Biochemist: Which surface of the target does this nanobody cover? The target is a RelE/ParE family toxin from a type II toxin-antitoxin system of a Candidatus Bathyarchaeota archaeon.

Target sequence: MGKAKYSLAVTKRFKKSFEKLPKDVQERVYEKLILLLENPHLGIRLRGELSGLYRLRVGDYRVIYAIDKEKRLIVLLDVGHRRRIY

Starting nanobody sequence: QVQLQESGGGLVQPGGSLRLSCAASGRTSNTYAVSWFRQAPGKEREFVATAILALGTTFYADSVQGRFTVSRDNAKNTVYLQMNSLKPEDTAVYYCAITVEVSEGIFTAYWGQGTQVTVSS

Folding the sequences together gives this model.
């Protein structure tokens, strides 16, 4: 297969949060995001107040995202340290 | 549209070297990152290396650190994976992937078809 099944959309909040991450964390996030495009359900489905969203673990950091199956998009909503993203 | 083609795989003895190439055809002017993955029989696909062009840095999996090197030739639209000191556990199909910005704030990844690397006595 020569191309991904999904594309990524990034929000302004995600961009701002991502830019504050250490460079080594940014790199680890990127490697996980490429895997996410291949398998959108790589993260866990969230419960409670964030029901319907997903969380992808990257070491001590978490990426919060949504899946739009109709548009074949993964929407990156935020990223941050696990203590901040509760 | 972008199509990726890996080449350079083959059979090599332990301790040997191979250089994999990943050639892109089509528009790649907005390439953000280039990555290599591999999948051994009966195992899940695993990360090997990623070069993030905007950051000018390359990150490697622990299992290949110090043995594998990513390089790029932008004029030829080609990315390379130099694999030295090869071990039998490096036996796998190797895939390249690129991430491009297709519209403002929207990124997609393209995958190649894979090239077989076999490390055996």
């Amino acid at each position: 297969m020569g191309k991904a099944k999904y594309s990524l959309a990034v929000t302004k909040r995600f961009k701002k949060s991502f830019e504050k991450l250490p460079k080594d964390v940014q790199e680890r996030v990127y490697e996980k995001l490429i895997l996410l495009l291949e398998n959108p359900h790589l993260g866990i489905r969230l419960r409670g107040e964030l029901s319907g969203l997903y969380r992808l673990r990257v070491g001590d950091y978490r990426v919060i995202y949504a899946i739009d199956k109709e548009k074949r998009l993964i929407v990156l909503l935020d990223v941050g340290h696990r203590r901040r993203i509760y | 549209q972008v199509q990726l083609q890996e080449s350079g795989g083959g059979l090599v003895q332990p301790g040997g070297s191979l250089r994999l190439s990943c050639a892109a055809s089509g528009r790649t002017s907005n390439t953000y990152a280039v990555s290599w993955f591999r999948q051994a029989p009966g195992k899940e696909r695993e990360f090997v290396a990623t070069a993030i062009l905007a950051l000018g840095t390359t990150f490697y999996a622990d299992s290949v650190q110090g043995r594998f090197t990513v390089s790029r030739d932008n004029a030829k639209n080609t990315v390379y994976l130099q694999m030295n000191s090869l071990k039998p556990e490096d036996t796998a199909v190797y895939y390249c992937a690129i991430t491009v910005e297709v519209s403002e704030g929207i990124f997609t990844a393209y995958w190649g078809q894979g090239t077989q690397v076999t490390v055996s006595s």

Structural biologist: It covers the toxin's N-terminal tail, the strand that follows and one face of a helix. Numbering is sequential along each chain, with no antibody scheme. The binder's CDR3 and adjoining Trp111 run along the target's Gly2 to Val10, making backbone hydrogen bonds, while CDR1, CDR2 and framework residues meet the helix from Glu27 to Glu38. All structures and outcomes here are computed, with no laboratory measurement behind them.

Biochemist: The first trial is I106V, in CDR3. Would the binder be predicted to bind better or worse?

Structural biologist: Much better, so this becomes the current lead. Ile106 rests against the target's Ala9, whereas the shorter valine only grazes Leu8 and Ala9. The binder's Trp111 gains contact with the target's Ala4, and its Thr108 stops packing against Ser7. A smaller side chain may let CDR3 settle along the strand, though the contacts hardly explain so large a gain.

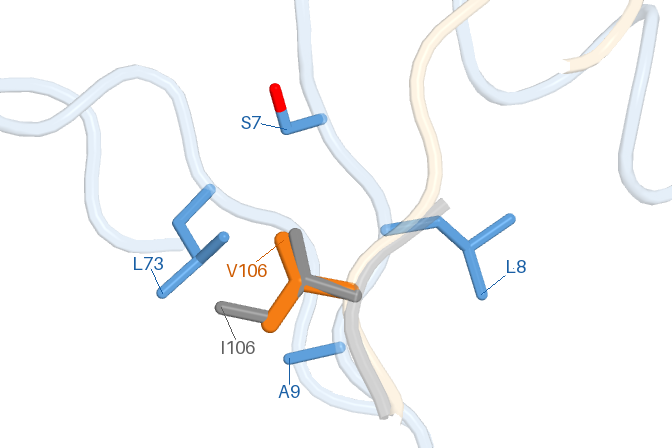
The I106V mutation beside the target's Ser7, Leu8, Ala9 and Leu73, with the old side chain gray, the new one orange and target residues blue. Only one of the repeated predictions is pictured each time, with dashes for its possible hydrogen bonds; the text counts only contacts that most of the models share.

Biochemist: How does Y32T, in CDR1, fare against the current lead?

Structural biologist: It fares worse in the prediction. Tyr32 lies against the target's Tyr30, but threonine makes no lasting contact and the nanobody docks differently. I infer that the aromatic ring helps hold the binder on the helix, so tyrosine stays.

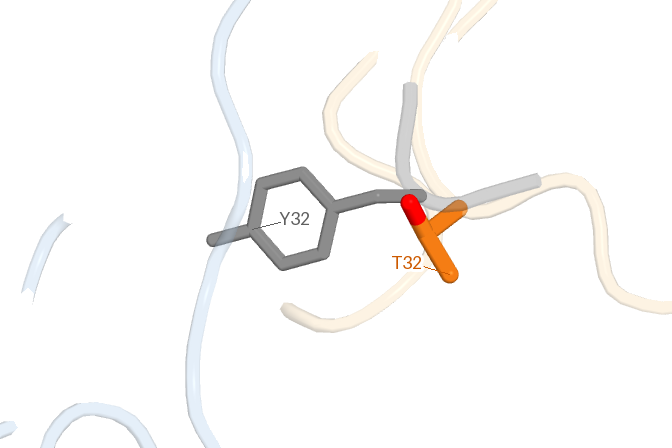
The Y32T mutation, with the old binder laid onto the new pose and no target residue near enough to draw.

Biochemist: If I introduce A109I in CDR3, does predicted binding go down?

Structural biologist: No, it holds steady. Isoleucine keeps alanine's backbone hydrogen bond to the target's Ala4 and reaches the hydrophobic Ile34 and Leu37, while the binder's Trp111 loses its contact with Ala4. The gain and the loss may offset each other, and the mutation is not kept.

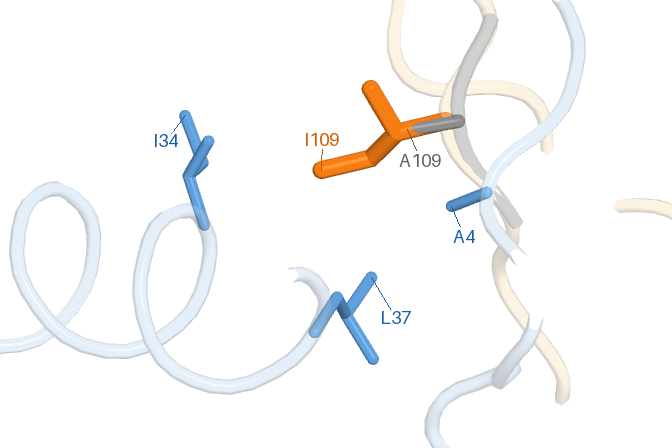
The A109I mutation with the target's Ala4, Ile34 and Leu37.

Biochemist: Would A109S be expected to bind better or worse?

Structural biologist: Far worse. Where the alanine design has its backbone bond to the target's Ala4, the serine variant cannot be placed reliably at all, so there are no new contacts to read. A hydroxyl is plausibly a poor match for these hydrophobic surroundings. Ala109 remains.

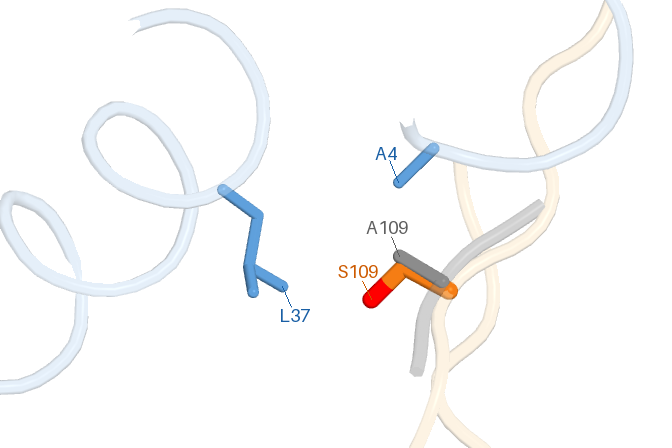
The A109S variant laid onto the earlier design's pose, with the target's Ala4 and Leu37.

Biochemist: Could you describe how T50L, in CDR2, compares with the current lead?

Structural biologist: It is predicted to fare much worse. Thr50 sits against the target's Tyr30, and with leucine no convincing docked arrangement emerges. The longer side chain may not fit so close to the helix, and threonine is retained.

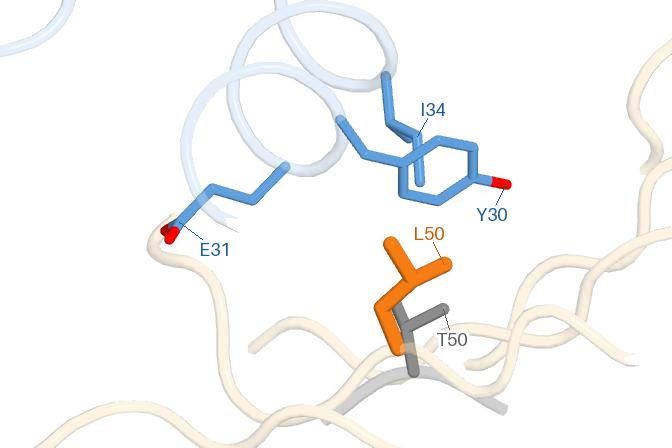
The T50L variant laid onto the earlier design's pose, with the target's Tyr30, Glu31 and Ile34.

Biochemist: And if I introduce A109V, does binding drop?

Structural biologist: No, predicted binding goes up, and this is now the current lead, together with I106V. Valine preserves the backbone bond to the target's Ala4 and adds contact with Leu37. Its branched side chain suits an extended backbone and seems to fill the hydrophobic space without the extra bulk of isoleucine.

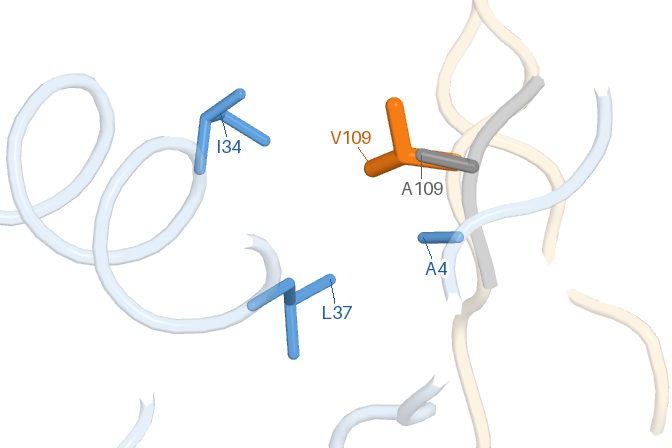
The A109V mutation with the target's Ala4, Ile34 and Leu37.

Biochemist: Would binding be better or worse after A33G, in CDR1?

Structural biologist: Better, according to the prediction, so Gly33 joins the current lead. Alanine presses against the target's Tyr30, while glycine only brushes it. The binder's Ile52 and Thr99 now pack against that ring, and Ile52 also reaches Glu27. Removing the methyl group appears to let these neighbours close around the tyrosine.

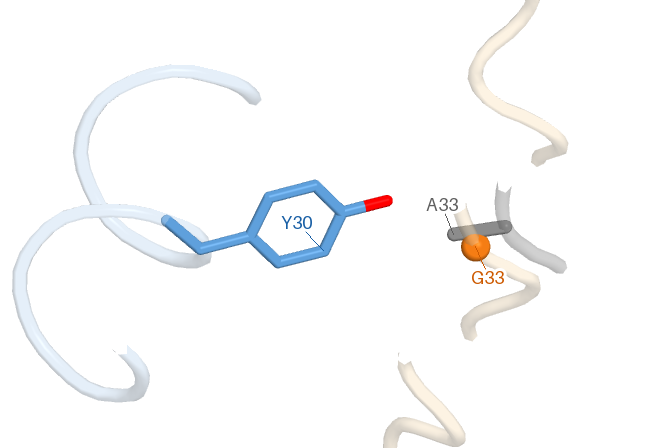
The A33G mutation with the target's Tyr30.

Biochemist: How does L55W, in CDR2, fare?

Structural biologist: About equally in predicted binding, so leucine stays. Leu55 just skims the target's Lys23 and Gln26, whereas tryptophan spreads across Phe18, Gln26 and Tyr30. The binder's Phe59 also reaches Tyr30, but Ile52 loses Glu27 and Thr99 no longer packs against Tyr30. The large ring seems to redistribute contact without a net benefit.

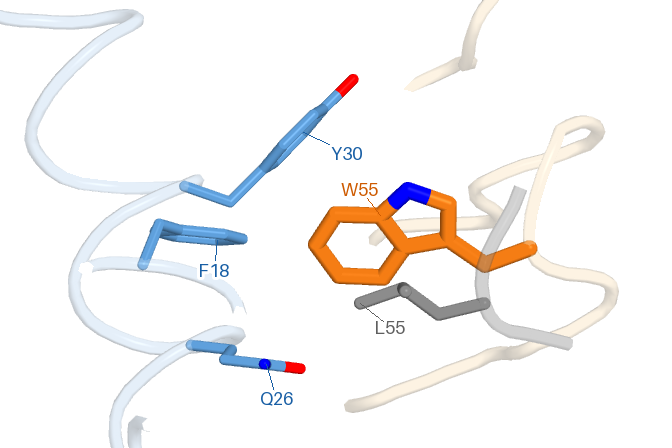
The L55W mutation with the target's Phe18, Gln26 and Tyr30.

Biochemist: If I put T99Y into CDR3, does predicted binding go down?

Structural biologist: Yes, it drops sharply, and the current lead stands. Thr99 both hydrogen-bonds to the target's Tyr30 and nestles against it. With tyrosine, the nanobody takes a different pose, in which the new side chain hydrogen-bonds to Ser7 and contacts Ser7 and Leu73. There is probably no room for another ring where the threonine sits.

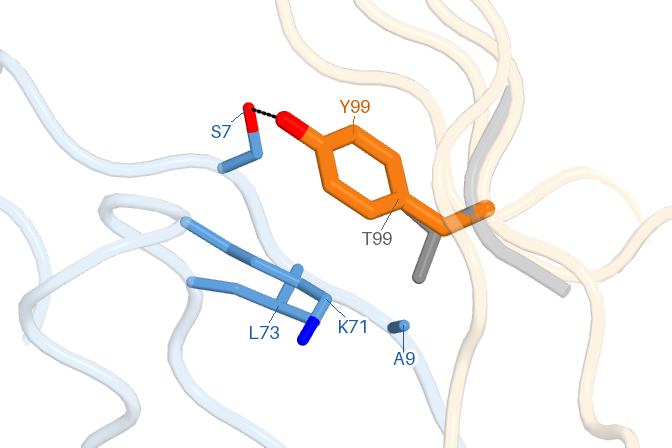
The T99Y mutation, with the old binder laid onto the new pose and the target's Ser7, Ala9, Lys71 and Leu73 drawn.

Biochemist: Would the nanobody bind better or worse after I52H, in CDR2?

Structural biologist: Neither, it is predicted to be similar. Histidine keeps isoleucine's contacts with the target's Glu27 and Tyr30 and adds a hydrogen bond to Glu27. The binder's Asp62 also forms a salt bridge with the target's Arg28. Such polar pairs may gain little over bonding to water, and the mutation is not carried forward.

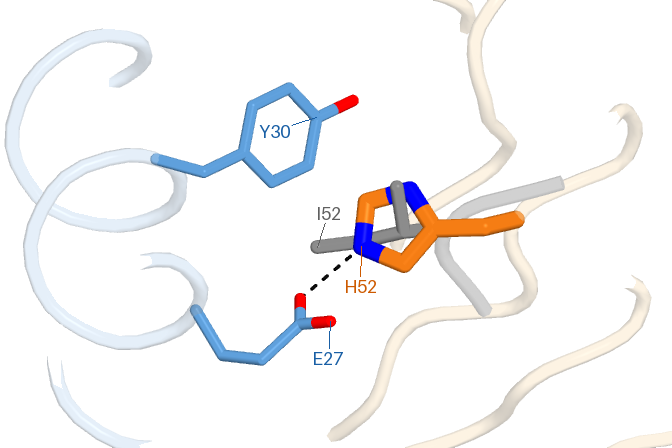
The I52H mutation with the target's Glu27 and Tyr30.

Biochemist: How does I52V compare with the current lead?

Structural biologist: It comes out about equal in the prediction. Valine has no stable hold on the target's Glu27 or Tyr30. The binder's Phe59 picks up contact with Tyr30, while Thr99 loses its packing there. Taken with histidine, this suggests that position 52 is tolerant and its own contacts are dispensable. Isoleucine stays.

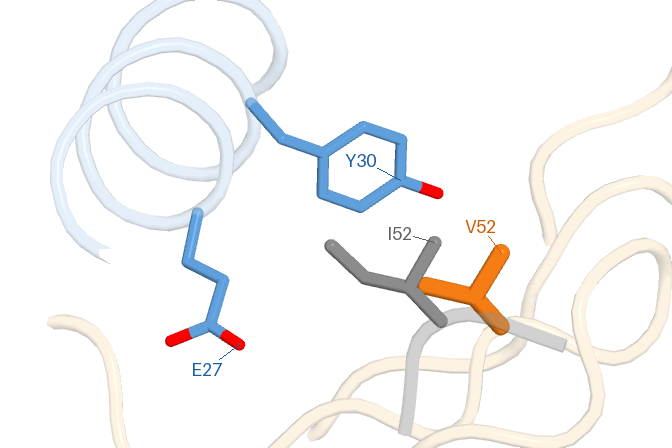
The I52V mutation with the target's Glu27 and Tyr30.

Biochemist: If I introduce V109S, does binding go down?

Structural biologist: Yes, predicted binding falls steeply. In the current lead, Val109 touches the target's Ile34 and Leu37 and bonds through its backbone to Ala4. Serine keeps only a glancing contact with Leu37, and the binder's Thr108 shifts its packing from Lys3 to Ser7. As with A109S, a polar group seems unable to secure this part of CDR3, so valine is kept.

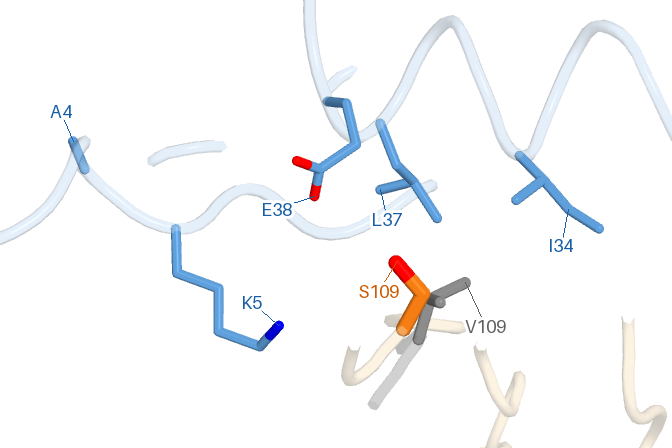
The V109S mutation with the target's Ala4, Lys5, Ile34, Leu37 and Glu38.

Biochemist: Would T108I, next door, bind better or worse?

Structural biologist: Neither, the prediction is much the same. Isoleucine keeps threonine's contact with the target's Lys3 but has no hydroxyl to bond to Ser7. The binder's Phe107 gains side-chain contact with Leu8, and Val109 and Trp111 with Ala4, which may compensate. Thr108 remains, though its hydrogen bond looks optional.

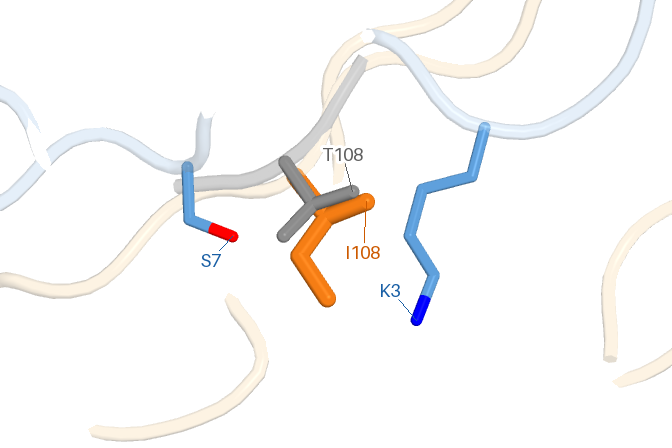
The T108I mutation with the target's Lys3 and Ser7.

Biochemist: How does Y110W, at the end of CDR3, fare?

Structural biologist: About equally, by prediction. Either ring lies against the target's Lys3, whose long side chain is a common partner for aromatics. Elsewhere, the binder's Ile52 loses Glu27 and Thr99 loses its packing against Tyr30. The larger ring brings no evident advantage, so tyrosine stays.

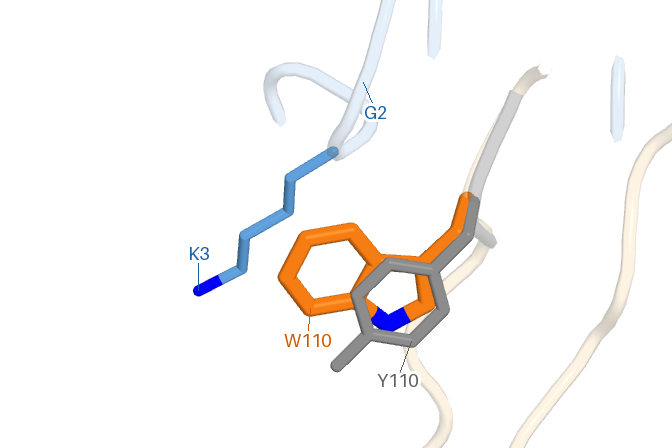
The Y110W mutation with the target's Gly2 and Lys3.

Biochemist: If I introduce F59K in CDR2, does predicted binding go down?

Structural biologist: No, it stays level. Phe59 lies across the target's Glu27 and Glu31, whereas lysine touches only Glu27 and forms no salt bridge despite the acidic surroundings. The binder's Leu55 gains Gln26, while Thr50 loses Tyr30 and Val109 loses Ile34. Opposite charge alone seems insufficient here, and the current lead is unchanged.

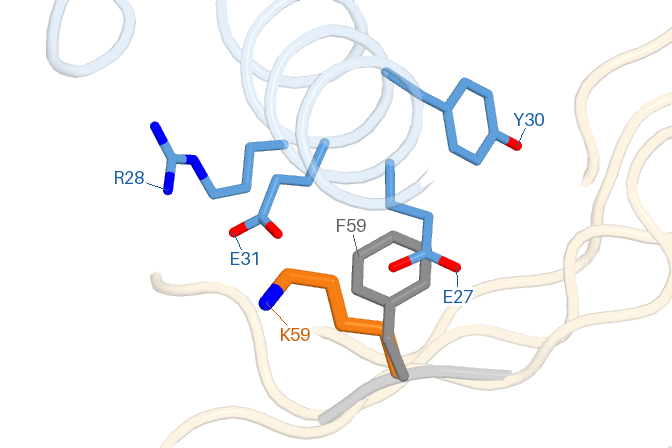
The F59K mutation with the target's Glu27, Arg28, Tyr30 and Glu31.

Biochemist: Would V109F be expected to bind better or worse?

Structural biologist: Far worse, so valine stays. Phenylalanine retains the backbone bond to the target's Ala4 and the contacts with Ile34 and Leu37, and even adds packing against Ala4. The contacts therefore do not explain the loss. Crowding is my inference, since valine improves on alanine, isoleucine only matches alanine, and phenylalanine is bulkier still.

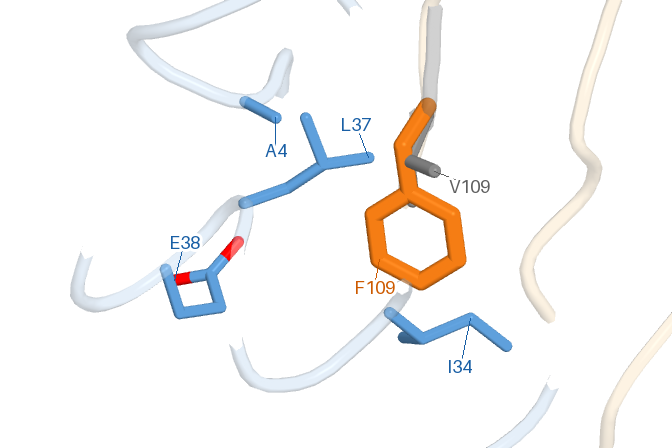
The V109F mutation with the target's Ala4, Ile34, Leu37 and Glu38.

Biochemist: How does G33L fare against the current lead?

Structural biologist: Much worse in the prediction. Gly33 is only just within reach of the target's Tyr30, and the leucine variant finds no dependable pose. Since glycine also outperforms alanine, a side chain here probably takes up room that the tyrosine needs. Glycine is retained.

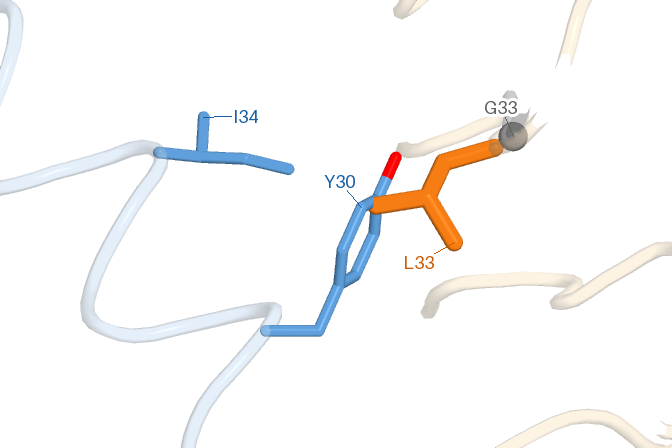
The G33L variant laid onto the earlier design's pose, with the target's Tyr30 and Ile34.

Biochemist: If I introduce F107N in CDR3, does binding go down?

Structural biologist: Yes, it is predicted to drop a long way, so phenylalanine stays. Asparagine keeps the backbone hydrogen bond to the target's Leu8 but loses the ring's contact with Val10. A salt bridge appears between the binder's Arg45 and the target's Glu38, without making up the loss. Pairing with this strand seems to need hydrophobic cover as well as backbone bonds.

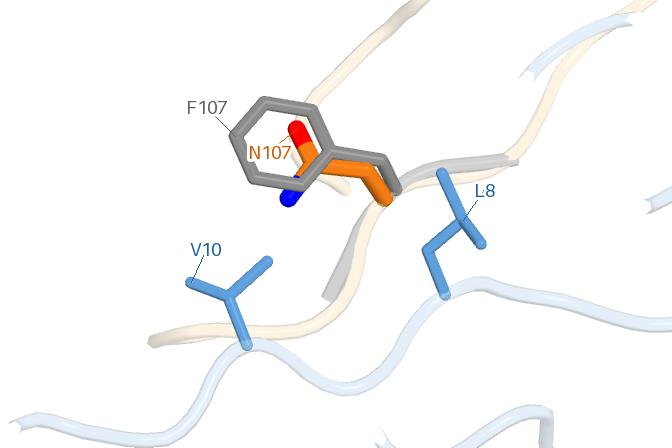
The F107N mutation with the target's Leu8 and Val10.

Biochemist: Which design is best overall?

Structural biologist: The one carrying A33G, I106V and A109V. It has a confidently modelled interface and is predicted to bind far better than the starting nanobody.

Final sequence: QVQLQESGGGLVQPGGSLRLSCAASGRTSNTYGVSWFRQAPGKEREFVATAILALGTTFYADSVQGRFTVSRDNAKNTVYLQMNSLKPEDTAVYYCAITVEVSEGVFTVYWGQGTQVTVSS

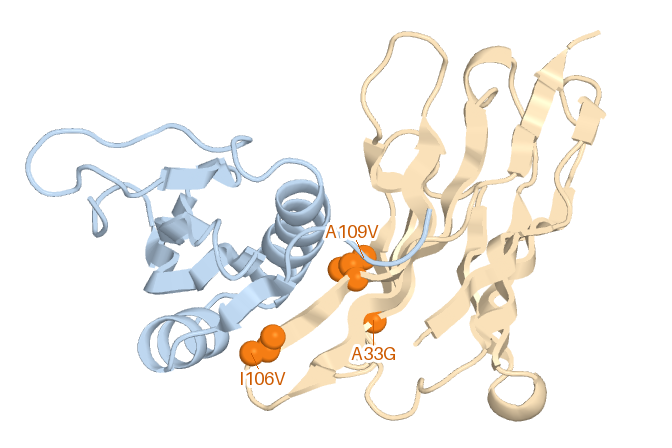
The whole final complex, with the target pale blue, the binder pale orange and the side chains that differ from the start as orange spheres.

Biochemist: So what does this target want from a binder?

Structural biologist: The predictions favor an extended CDR3 along the tail and strand, with backbone bonds from the binder's Gly105, Phe107, Val109 and Trp111 to the target's Val10, Leu8, Ala4 and Gly2, respectively. They favor valine over isoleucine at 106, a hydrophobic ring at 107 against Val10, and a compact hydrophobe at 109 against Ile34 and Leu37. The framework's Phe37, Phe47 and Trp111 also cover the helix, though no trial varies them.

Around the target's Tyr30, they favor an aromatic at binder position 32, glycine at 33 and small threonines at 50 and 99. Positions 52, 55, 59, 108 and 110 tolerate the substitutions tried, but extra contacts there bring no predicted gain. The changes to avoid are added bulk at 33, 50 or 99, serine or phenylalanine at 109, and a small polar residue in place of the ring at 32 or 107.